# Nanobody variants against ribosomal protein bS6

The target is small ribosomal subunit protein bS6 from Alphaproteobacteria.

Target sequence: MSKYESVYIARQDFSTAQVEALNEKLNETLVGLGATVAKTEYWGLRSLTYRVKKNRKGHYTLFQIDADKDAIAEYERQMRFNEDVLRQMTVKVDAFEEEQSAILRNRDERGSRGPRRSGPRQ

Starting nanobody, numbered sequentially along the chain: QLQLVESGGGLVQAGGSMRLSCAASGTDFIFAMGWHRQAPGKQRELVAKIAFGGTYYDDSVKGRFTISRDNTKNTVYLQMNSLKVEDTAVYYCAARVNLLNDETYWGQGTQVTVSS

Co-folded model of the target and the binder:
């Protein structure tokens, strides 16, 4: 068992509800292969660097996965043939970040607490 | 055009600390960033990386080095503590900026020298 982070891009023309349904199906696929999905994190509809299958944007989702190598290989194979998936990338890691991904974090968490803190600049 | 600029290197005594920075410009989004190093006469080796949110460290630096990222500035940092003479190397920043290909972009490197 190893740890993986996998990001995939869904077709631009999906609604958020359709992306949620696809993510549930992909979660079930991973579990059926013997994996555990520790986190599912939707990153929103974002511009692509290059047009992919006539899409200029896509819905990004992160999975954090505990799996053996064979389960990841089969998952990647299924993703390659999934018409709703434009791209995916899976990388092996030592540890998951349990906090919200940096791509989603608000720029200044301390600033959002309010203005009651005076003189933090000193 | 993506550019990576490393900074923060220099000379430090063994047991000391140093923080490297790598600023990326020319892109709005970076999927993964990391640090490699190359000692004289040796192959470049991965030191640490941060991918999507998860981290990886080479065994030789676990517990001593910490990688972090500030996405508001597209900057990755390597905090190096308890430095050893064998950590002496040129440190290179690396980045991957999209899922559409496997290209890795490299900085020019910054020298870290640890003296005994």
């Amino acid at each position: 068992m190893s740890k993986y982070e996998s990001v995939y891009i869904a077709r631009q023309d999906f609604s958020t509800a359709q992306v949620e349904a696809l993510n549930e199906k992909l979660n079930e696929t991973l579990v059926g292969l013997g994996a555990t999905v520790a986190k599912t994190e939707y990153w929103g509809l974002r511009s692509l660097t290059y047009r992919v299958k006539k899409n200029r944007k896509g819905h990004y989702t992160l999975f954090q996965i505990d799996a053996d190598k064979d389960a990841i290989a089969e998952y990647e194979r299924q993703m390659r043939f999934n018409e709703d998936v434009l791209r995916q990338m899976t990388v092996k890691v030592d540890a998951f970040e349990e906090e919200q991904s940096a791509i989603l974090r608000n720029r200044d968490e301390r600033g959002s607490r309010g203005p009651r803190r005076s003189g933090p600049r000193q | 055009q993506l550019q990576l600029v490393e900074s923060g290197g220099g000379l430090v005594q063994a047991g000391g600390s140093m923080r490297l920075s790598c600023a990326a410009s020319g892109t709005d989004f970076i999927f993964a960033m990391g640090w490699h190093r190359q000692a004289p006469g040796k192959q470049r080796e991965l030191v640490a990386k941060i991918a999507f949110g998860g981290t990886y460290y080479d065994d030789s630096v676990k517990g001593r080095f910490t990688i972090s990222r500030d996405n508001t500035k597209n900057t990755v940092y390597l905090q190096m503590n308890s430095l050893k003479v064998e950590d002496t190397a040129v440190y290179y920043c690396a980045a991957r900026v999209n899922l559409l290909n496997d290209e890795t972009y490299w900085g020019q490197g910054t020298q870290v020298t640890v003296s005994s």

All structures and binding effects described here are predicted by computation, not measured in experiments.

## CDR2 and its neighbouring loops

The CDR2 variant F52S+Y56D scores below the starting design, which remains the current lead. Binder F52 rests against target E5, V7, W43, L62, M89 and V91, a largely hydrophobic patch of strand residues, while binder Y56 only grazes target D94. The variant cannot be placed reliably on the target. Losing the phenyl ring is a likely cause, although putting an aspartate near target D94 may also matter.

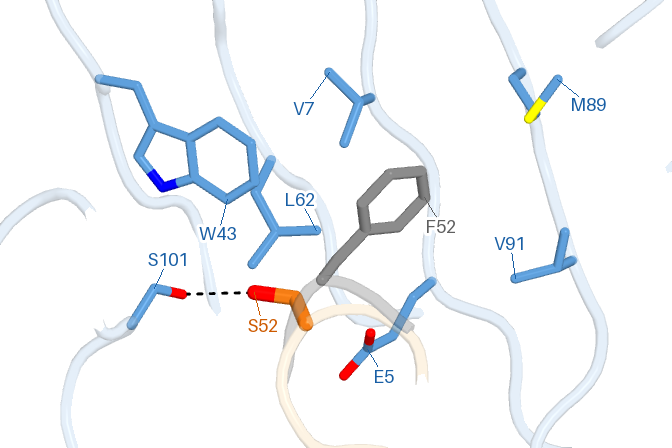
F52S beside target V7, W43, L62, M89 and V91, with the old side chain gray, the new one orange and target residues blue. These views use one predicted model apiece and draw its polar contacts as dashes; the text goes by what most predictions agree on, which may be fewer bonds.

F31H+G54Y, spanning CDR1 and CDR2, also scores below the current lead. Binder F31 contacts target W43 and Y60, and the backbone of binder G54 hydrogen-bonds to target E5. The mutations make the first position more polar and the second much bulkier, but no dependable binding geometry emerges to show which matters more.

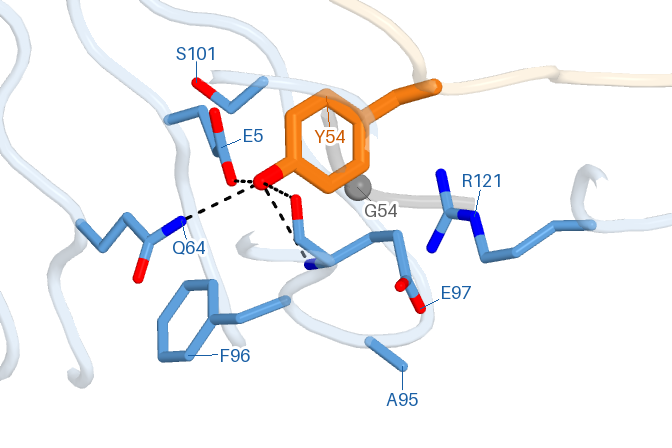
G54Y with target E5, Q64, A95, F96 and E97.

Combining A51L in CDR2 with R96L in CDR3 gives a variant that scores below the current lead. Binder A51 lies just within reach of target E5, V91 and V93, and binder R96 leans on target M89. The new complex is too uncertain to interpret, though leucine may need more room than position 51 offers.

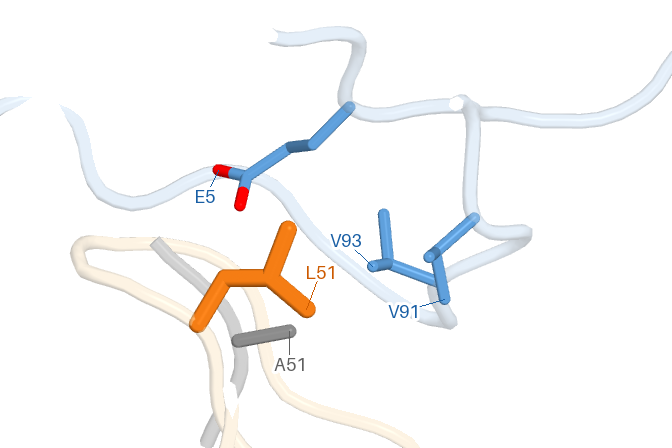
A51L with target E5, V91 and V93.

## CDR3 and the end of CDR2

R96M+L99F, both in CDR3, scores about level with the current lead and is not carried forward. Methionine preserves the contact with target M89, suggesting that this contact needs no positive charge. Binder F99 keeps leucine's contacts with target V7, I9 and M89 and exchanges Y60 for R87 and Q88, while binder L100 loses target Y50. Together, the two hydrophobic replacements appear to be tolerated without benefit.

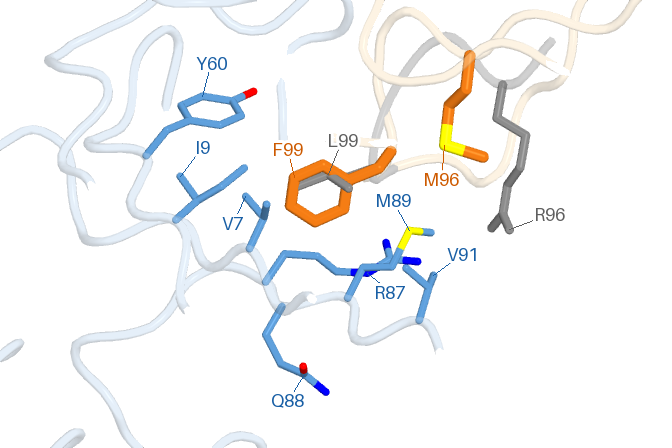
R96M+L99F with target V7, I9, Y60, R87, Q88 and M89.

Y57K+N98D scores above the current lead and replaces it. In CDR2, binder position 57 keeps its backbone hydrogen bond to target D94. In CDR3, where N98 only brushed target T49 and Y50, D98 sits against T49 and hydrogen-bonds to it. Binder G53 also gains a backbone-to-backbone hydrogen bond with target E97. A carboxylate is a good acceptor for a threonine hydroxyl, and lysine may suit the acidic target loop around D94, so either mutation could be responsible.

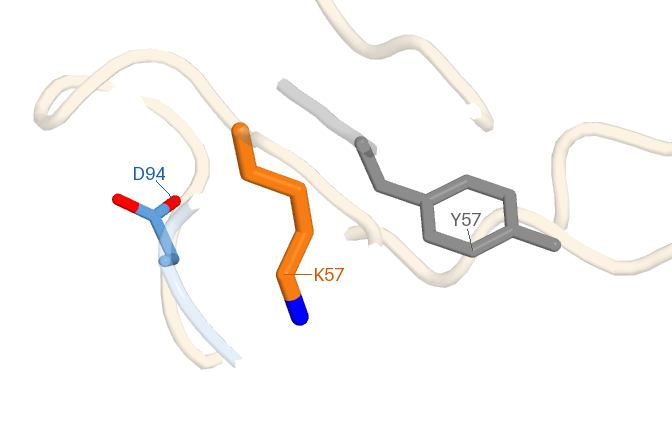
Y57K with target D94.

## CDR1 position 31 and the CDR2 glycines

The single CDR1 mutation F31L scores above the current lead and is carried forward with Y57K+N98D. In that background, binder F31 contacts target Y60, whereas L31 contacts target W43. Nearby binder F29 gains contacts with both of these aromatic residues, although the bond between binder G53 and target E97 disappears. The smaller, still hydrophobic leucine may let the two CDR1 side chains share this surface more effectively.

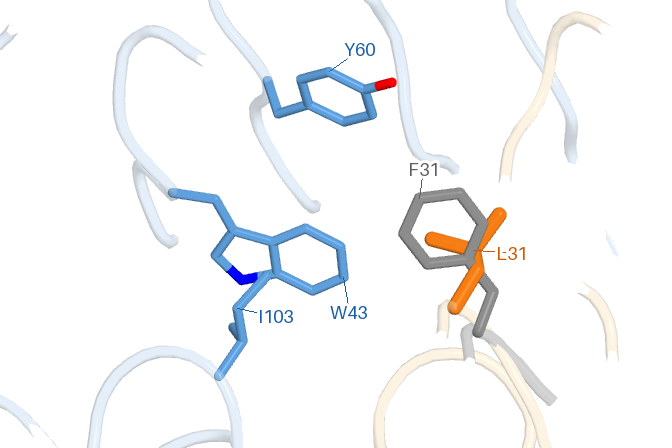
F31L with target W43, Y60 and I103.

With G54S in CDR2, the design scores far below the current lead. Glycine hydrogen-bonds to target E5 through its backbone. Serine also bonds to E5, touches target V93 and adds hydrogen bonds to the backbone of target A95 and E97. Its neighbours, however, lose backbone hydrogen bonds: binder F52 to target E5, and binder T55 to target A95. Even a small side chain here seems to disturb the loop's backbone fit, at a cost that its own contacts do not repay.

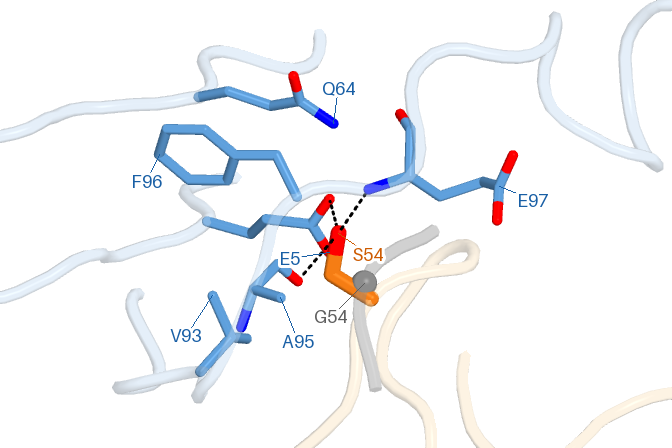
G54S with target E5, V93, A95 and E97.

G53R+L99W, in CDR2 and CDR3, scores below the current lead. Binder R53 retains the backbone bond to target E5, forms a salt bridge with E41 and contacts L62, but also approaches the positively charged target K39. Binder L99 had reached target V7, I9, Y60, R87 and M89, of which W99 keeps only R87. The nanobody moves on the target, separating binder L31 from target W43 and binder F52 from target M89. Tryptophan may be too large for its site, although this pair does not isolate its effect.

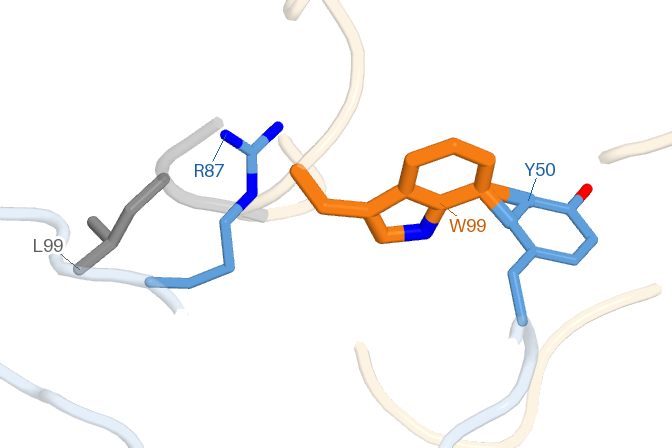
L99W with target Y50 and R87, the old binder superimposed on the new pose.

L31W scores far below the current lead. This CDR1 side chain leaves target W43 for M89 and V91. Binder F52 loses those same residues, and binder R96 loses target M89, while the backbone bond from binder G53 to target E97 returns. The large indole apparently competes for surface that other binder residues already cover well.

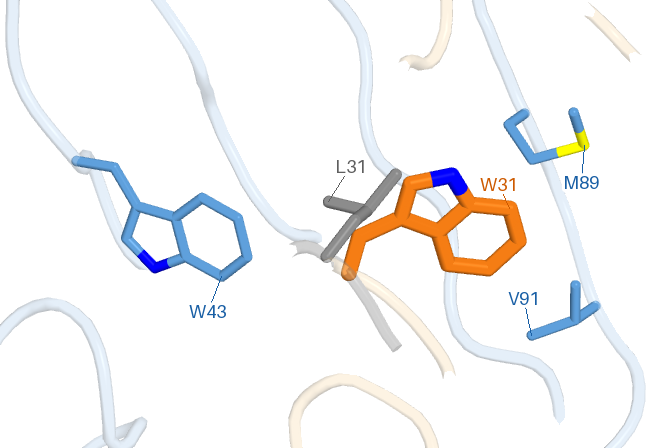
L31W with target W43, M89 and V91.

## Hydrophobic contacts across the three loops

The CDR2 and CDR3 pair F52T+L100I scores far below the current lead. Binder T52 hydrogen-bonds to target E5, but of phenylalanine's broad hydrophobic footprint it retains only target W43. Binder I100 preserves leucine's contacts with target L48, Y50, V52 and R87, including the backbone bond to Y50, and adds I9 and T49. Because position 100 loses no contacts, the uncovered patch at position 52 is the more plausible cause.

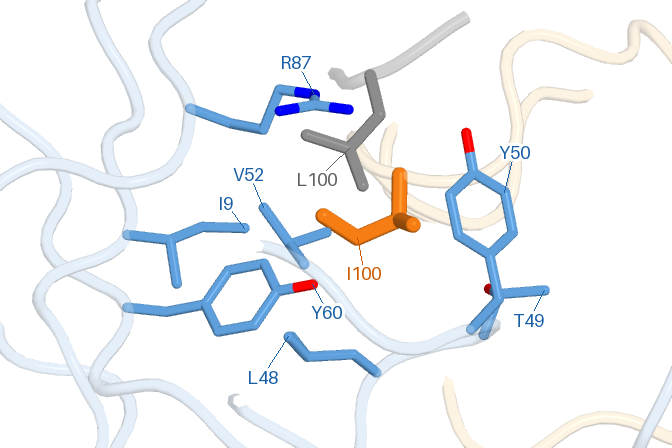
L100I with target I9, L48, T49, Y50, V52 and R87.

F29D+Y56L scores about the same as the current lead, which is retained. In CDR1, binder F29 contacts target W43, R46, Y60 and I103, whereas D29 makes only glancing contact with R46. In CDR2, L56 settles against target V93, replacing tyrosine's marginal contact with D94. A loss and a gain may cancel, or binder F29 may matter less than its contacts suggest.

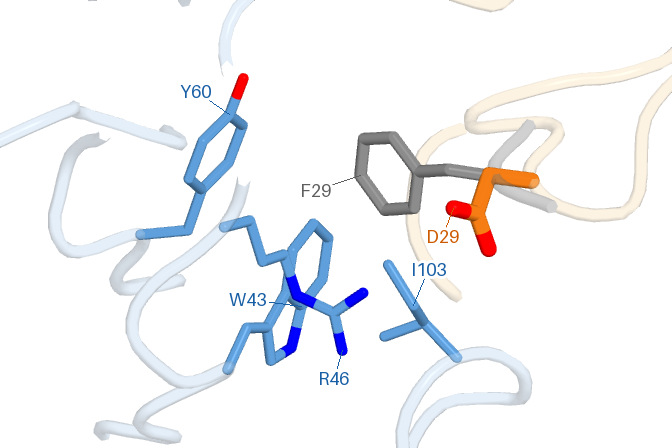
F29D with target W43, R46, Y60 and I103.

Changing CDR2 and CDR3 through T55H+L99T yields a design that scores far below the current lead. Binder T55 pairs its backbone with that of target D94 and A95, and binder L99 covers the patch around target V7, I9 and M89. The variant has no trustworthy modelled complex. Histidine could disturb the backbone pairing, and the shorter, polar threonine could leave the patch poorly covered.

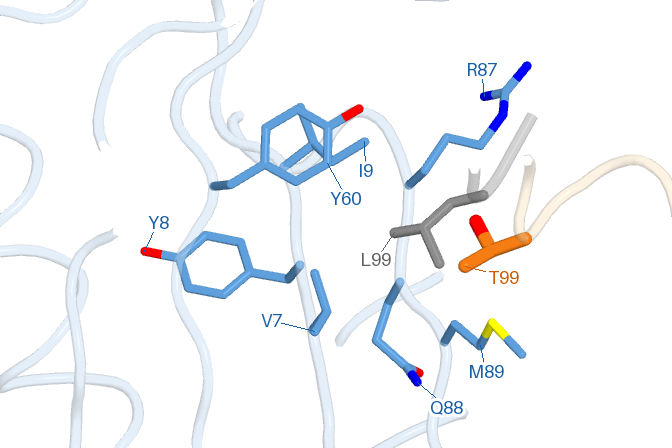
L99T with target V7, I9, Y60, R87 and M89.

F52M+R96K scores below the current lead. Binder M52 reproduces much of phenylalanine's packing, along with the backbone bond to target E5, but no longer reaches target S6 or V91. Binder K96 contacts target M89 as arginine did, and binder G53 regains its backbone bond with target E97. A flexible methionine may be only a partial substitute for the flat ring, though a cost from lysine cannot be excluded.

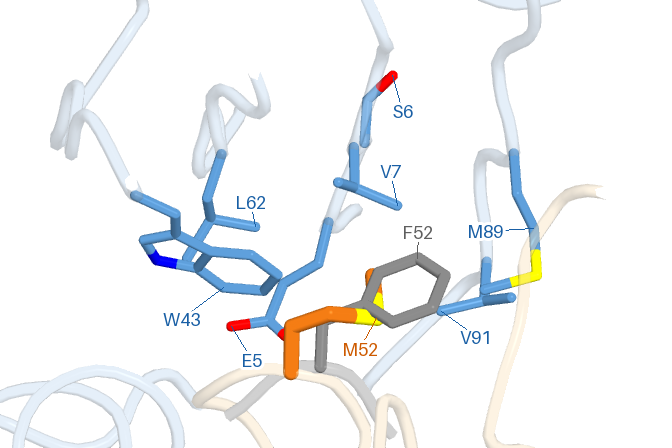
F52M with target E5, S6, V7, W43, L62, M89 and V91.

The variant F52W+L99R scores far below the current lead. Binder W52 holds most of phenylalanine's contacts but loses target S6 and L62. Binder R99 abandons leucine's patch and only skims target Y50. The nanobody repositions, breaking the salt bridge from its framework residue K62 to target D94 and the contact of binder L31 with target W43. Arginine is probably ill suited to a hydrophobic site bordered by target R87, and the larger ring at position 52 may add to the disruption.

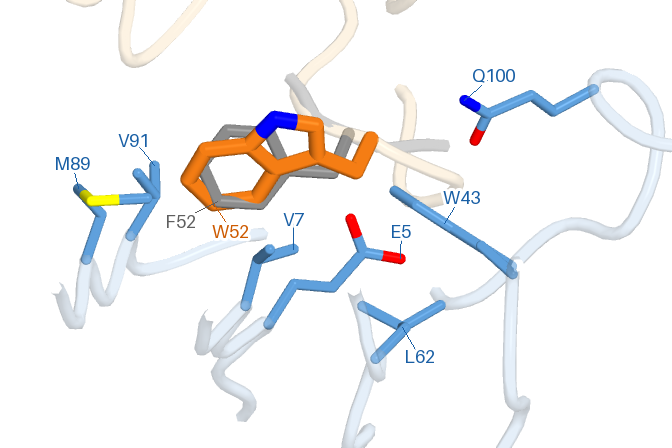
F52W with target E5, V7, W43, L62, M89 and V91.

## CDR2 around target E5

G54Y+T55I scores below the current lead. The backbone hydrogen bonds from these binder positions to target E5, D94 and A95 are gone: Y54 hardly reaches E5, and I55 has no consistent partner. The nanobody adopts a different placement, with new contacts from its framework residues N71 and T72, while binder F52 loses target L62 and its bond to E5. As with G54S, the result is consistent with a disrupted CDR2 backbone fit.

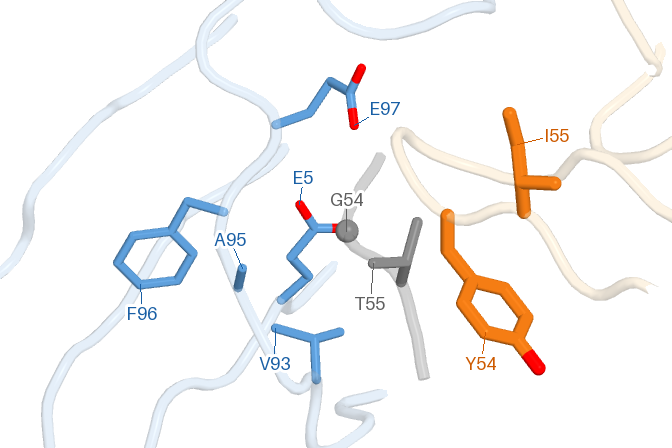
G54Y+T55I with target E5, V93, A95, F96 and E97.

On its own, F52L scores far below the current lead. Phenylalanine spans target E5, S6, V7, W43, L62, M89 and V91, and with leucine no reliable bound arrangement is predicted. This variant isolates binder position 52 and suggests that hydrophobicity alone is insufficient there. The reach and flat shape of the ring probably matter too.

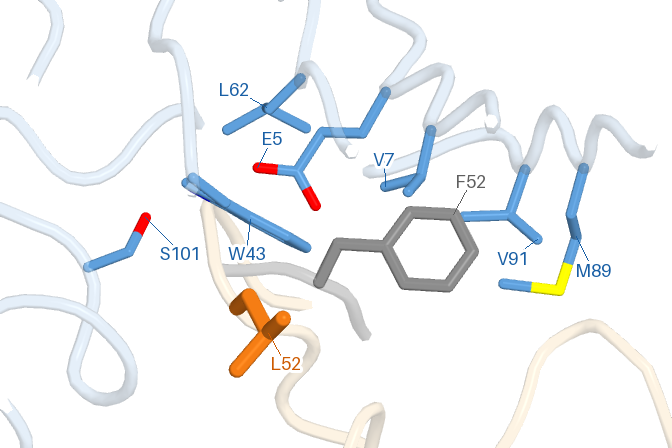
F52L with target V7, W43, L62, M89 and V91.

G53R+Y56R scores above the current lead, and both mutations are carried forward. Binder R53 keeps glycine's backbone bond to target E5, adds a salt bridge with E41 and lies against W43 and L62. Binder R56 makes fuller contact with target D94 than tyrosine did. Binder T55 gains target E98, while binder F29 and N71 lose target I103 and R105, respectively. Arginine's long aliphatic stem and charged tip seem to suit a site where hydrophobic and acidic residues meet. The earlier result for G53R+L99W therefore more likely reflects the tryptophan.

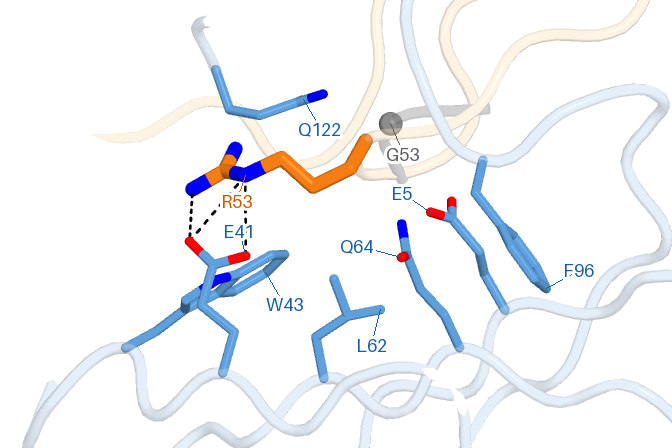
G53R with target E5, E41, W43 and L62.

The reversion R53G, which leaves R56 in place, scores below the current lead. The backbone bond to target E5 persists, but the salt bridge with E41 and this position's packing against W43 and L62 are lost, as is the contact of binder T55 with target E98. Contacts gained with target I103 and A102 do not compensate. This isolates a favorable contribution from binder R53, while the separate value of R56 remains unresolved.

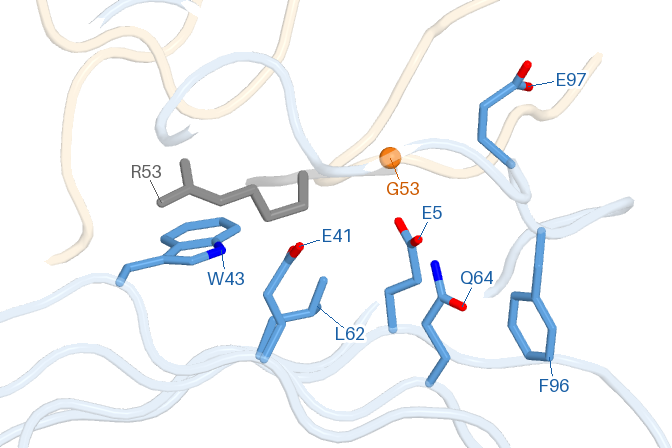
R53G with target E5, E41, W43 and L62.

## The interface as a whole

The best design overall carries F31L+G53R+Y56R+Y57K+N98D. It scores far above the starting design, and its interface is predicted with moderate confidence.

Final sequence: QLQLVESGGGLVQAGGSMRLSCAASGTDFILAMGWHRQAPGKQRELVAKIAFRGTRKDDSVKGRFTISRDNTKNTVYLQMNSLKVEDTAVYYCAARVDLLNDETYWGQGTQVTVSS

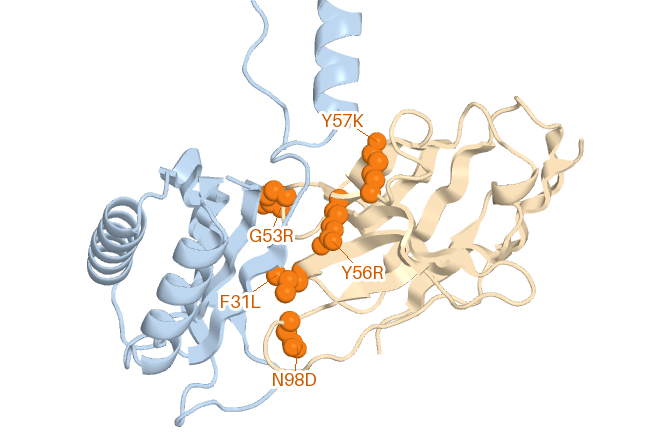
The final complex, with the target pale blue, the binder pale orange and side chains that differ from the start as orange spheres.

The predictions favor a binder that covers the hydrophobic strand surface of bS6 with side chains of closely matched size. Binder position 52 is best served by phenylalanine, spread over target V7, W43, L62, M89 and V91. Leucine is preferred at binder position 31, against target W43. It also suits position 99, against target V7, I9, Y60 and M89, where phenylalanine is tolerated alongside R96M. Binder L100 extends this coverage to the target loop holding L48, Y50 and V52.

Around this core, the predictions favor keeping binder G54 and T55, whose backbones bond to target E5, D94 and A95, and meeting the target's acidic residues with positive charges. Binder R53, paired with target E41, has the most direct support. In the final model, binder K57 and K62 also form salt bridges with target E99 and D94, respectively, binder R56 rests against target D94, and binder D98 hydrogen-bonds to target T49. The evidence for R56, K57 and D98 comes only from paired mutations.

The changes to avoid, on these predictions, are replacing binder F52, adding a side chain at position 54 and placing tryptophan at position 31. Paired variants also argue against tryptophan, threonine or arginine at position 99. Extra contacts are not expected to strengthen binding when they displace the core packing or the CDR2 backbone hydrogen bonds.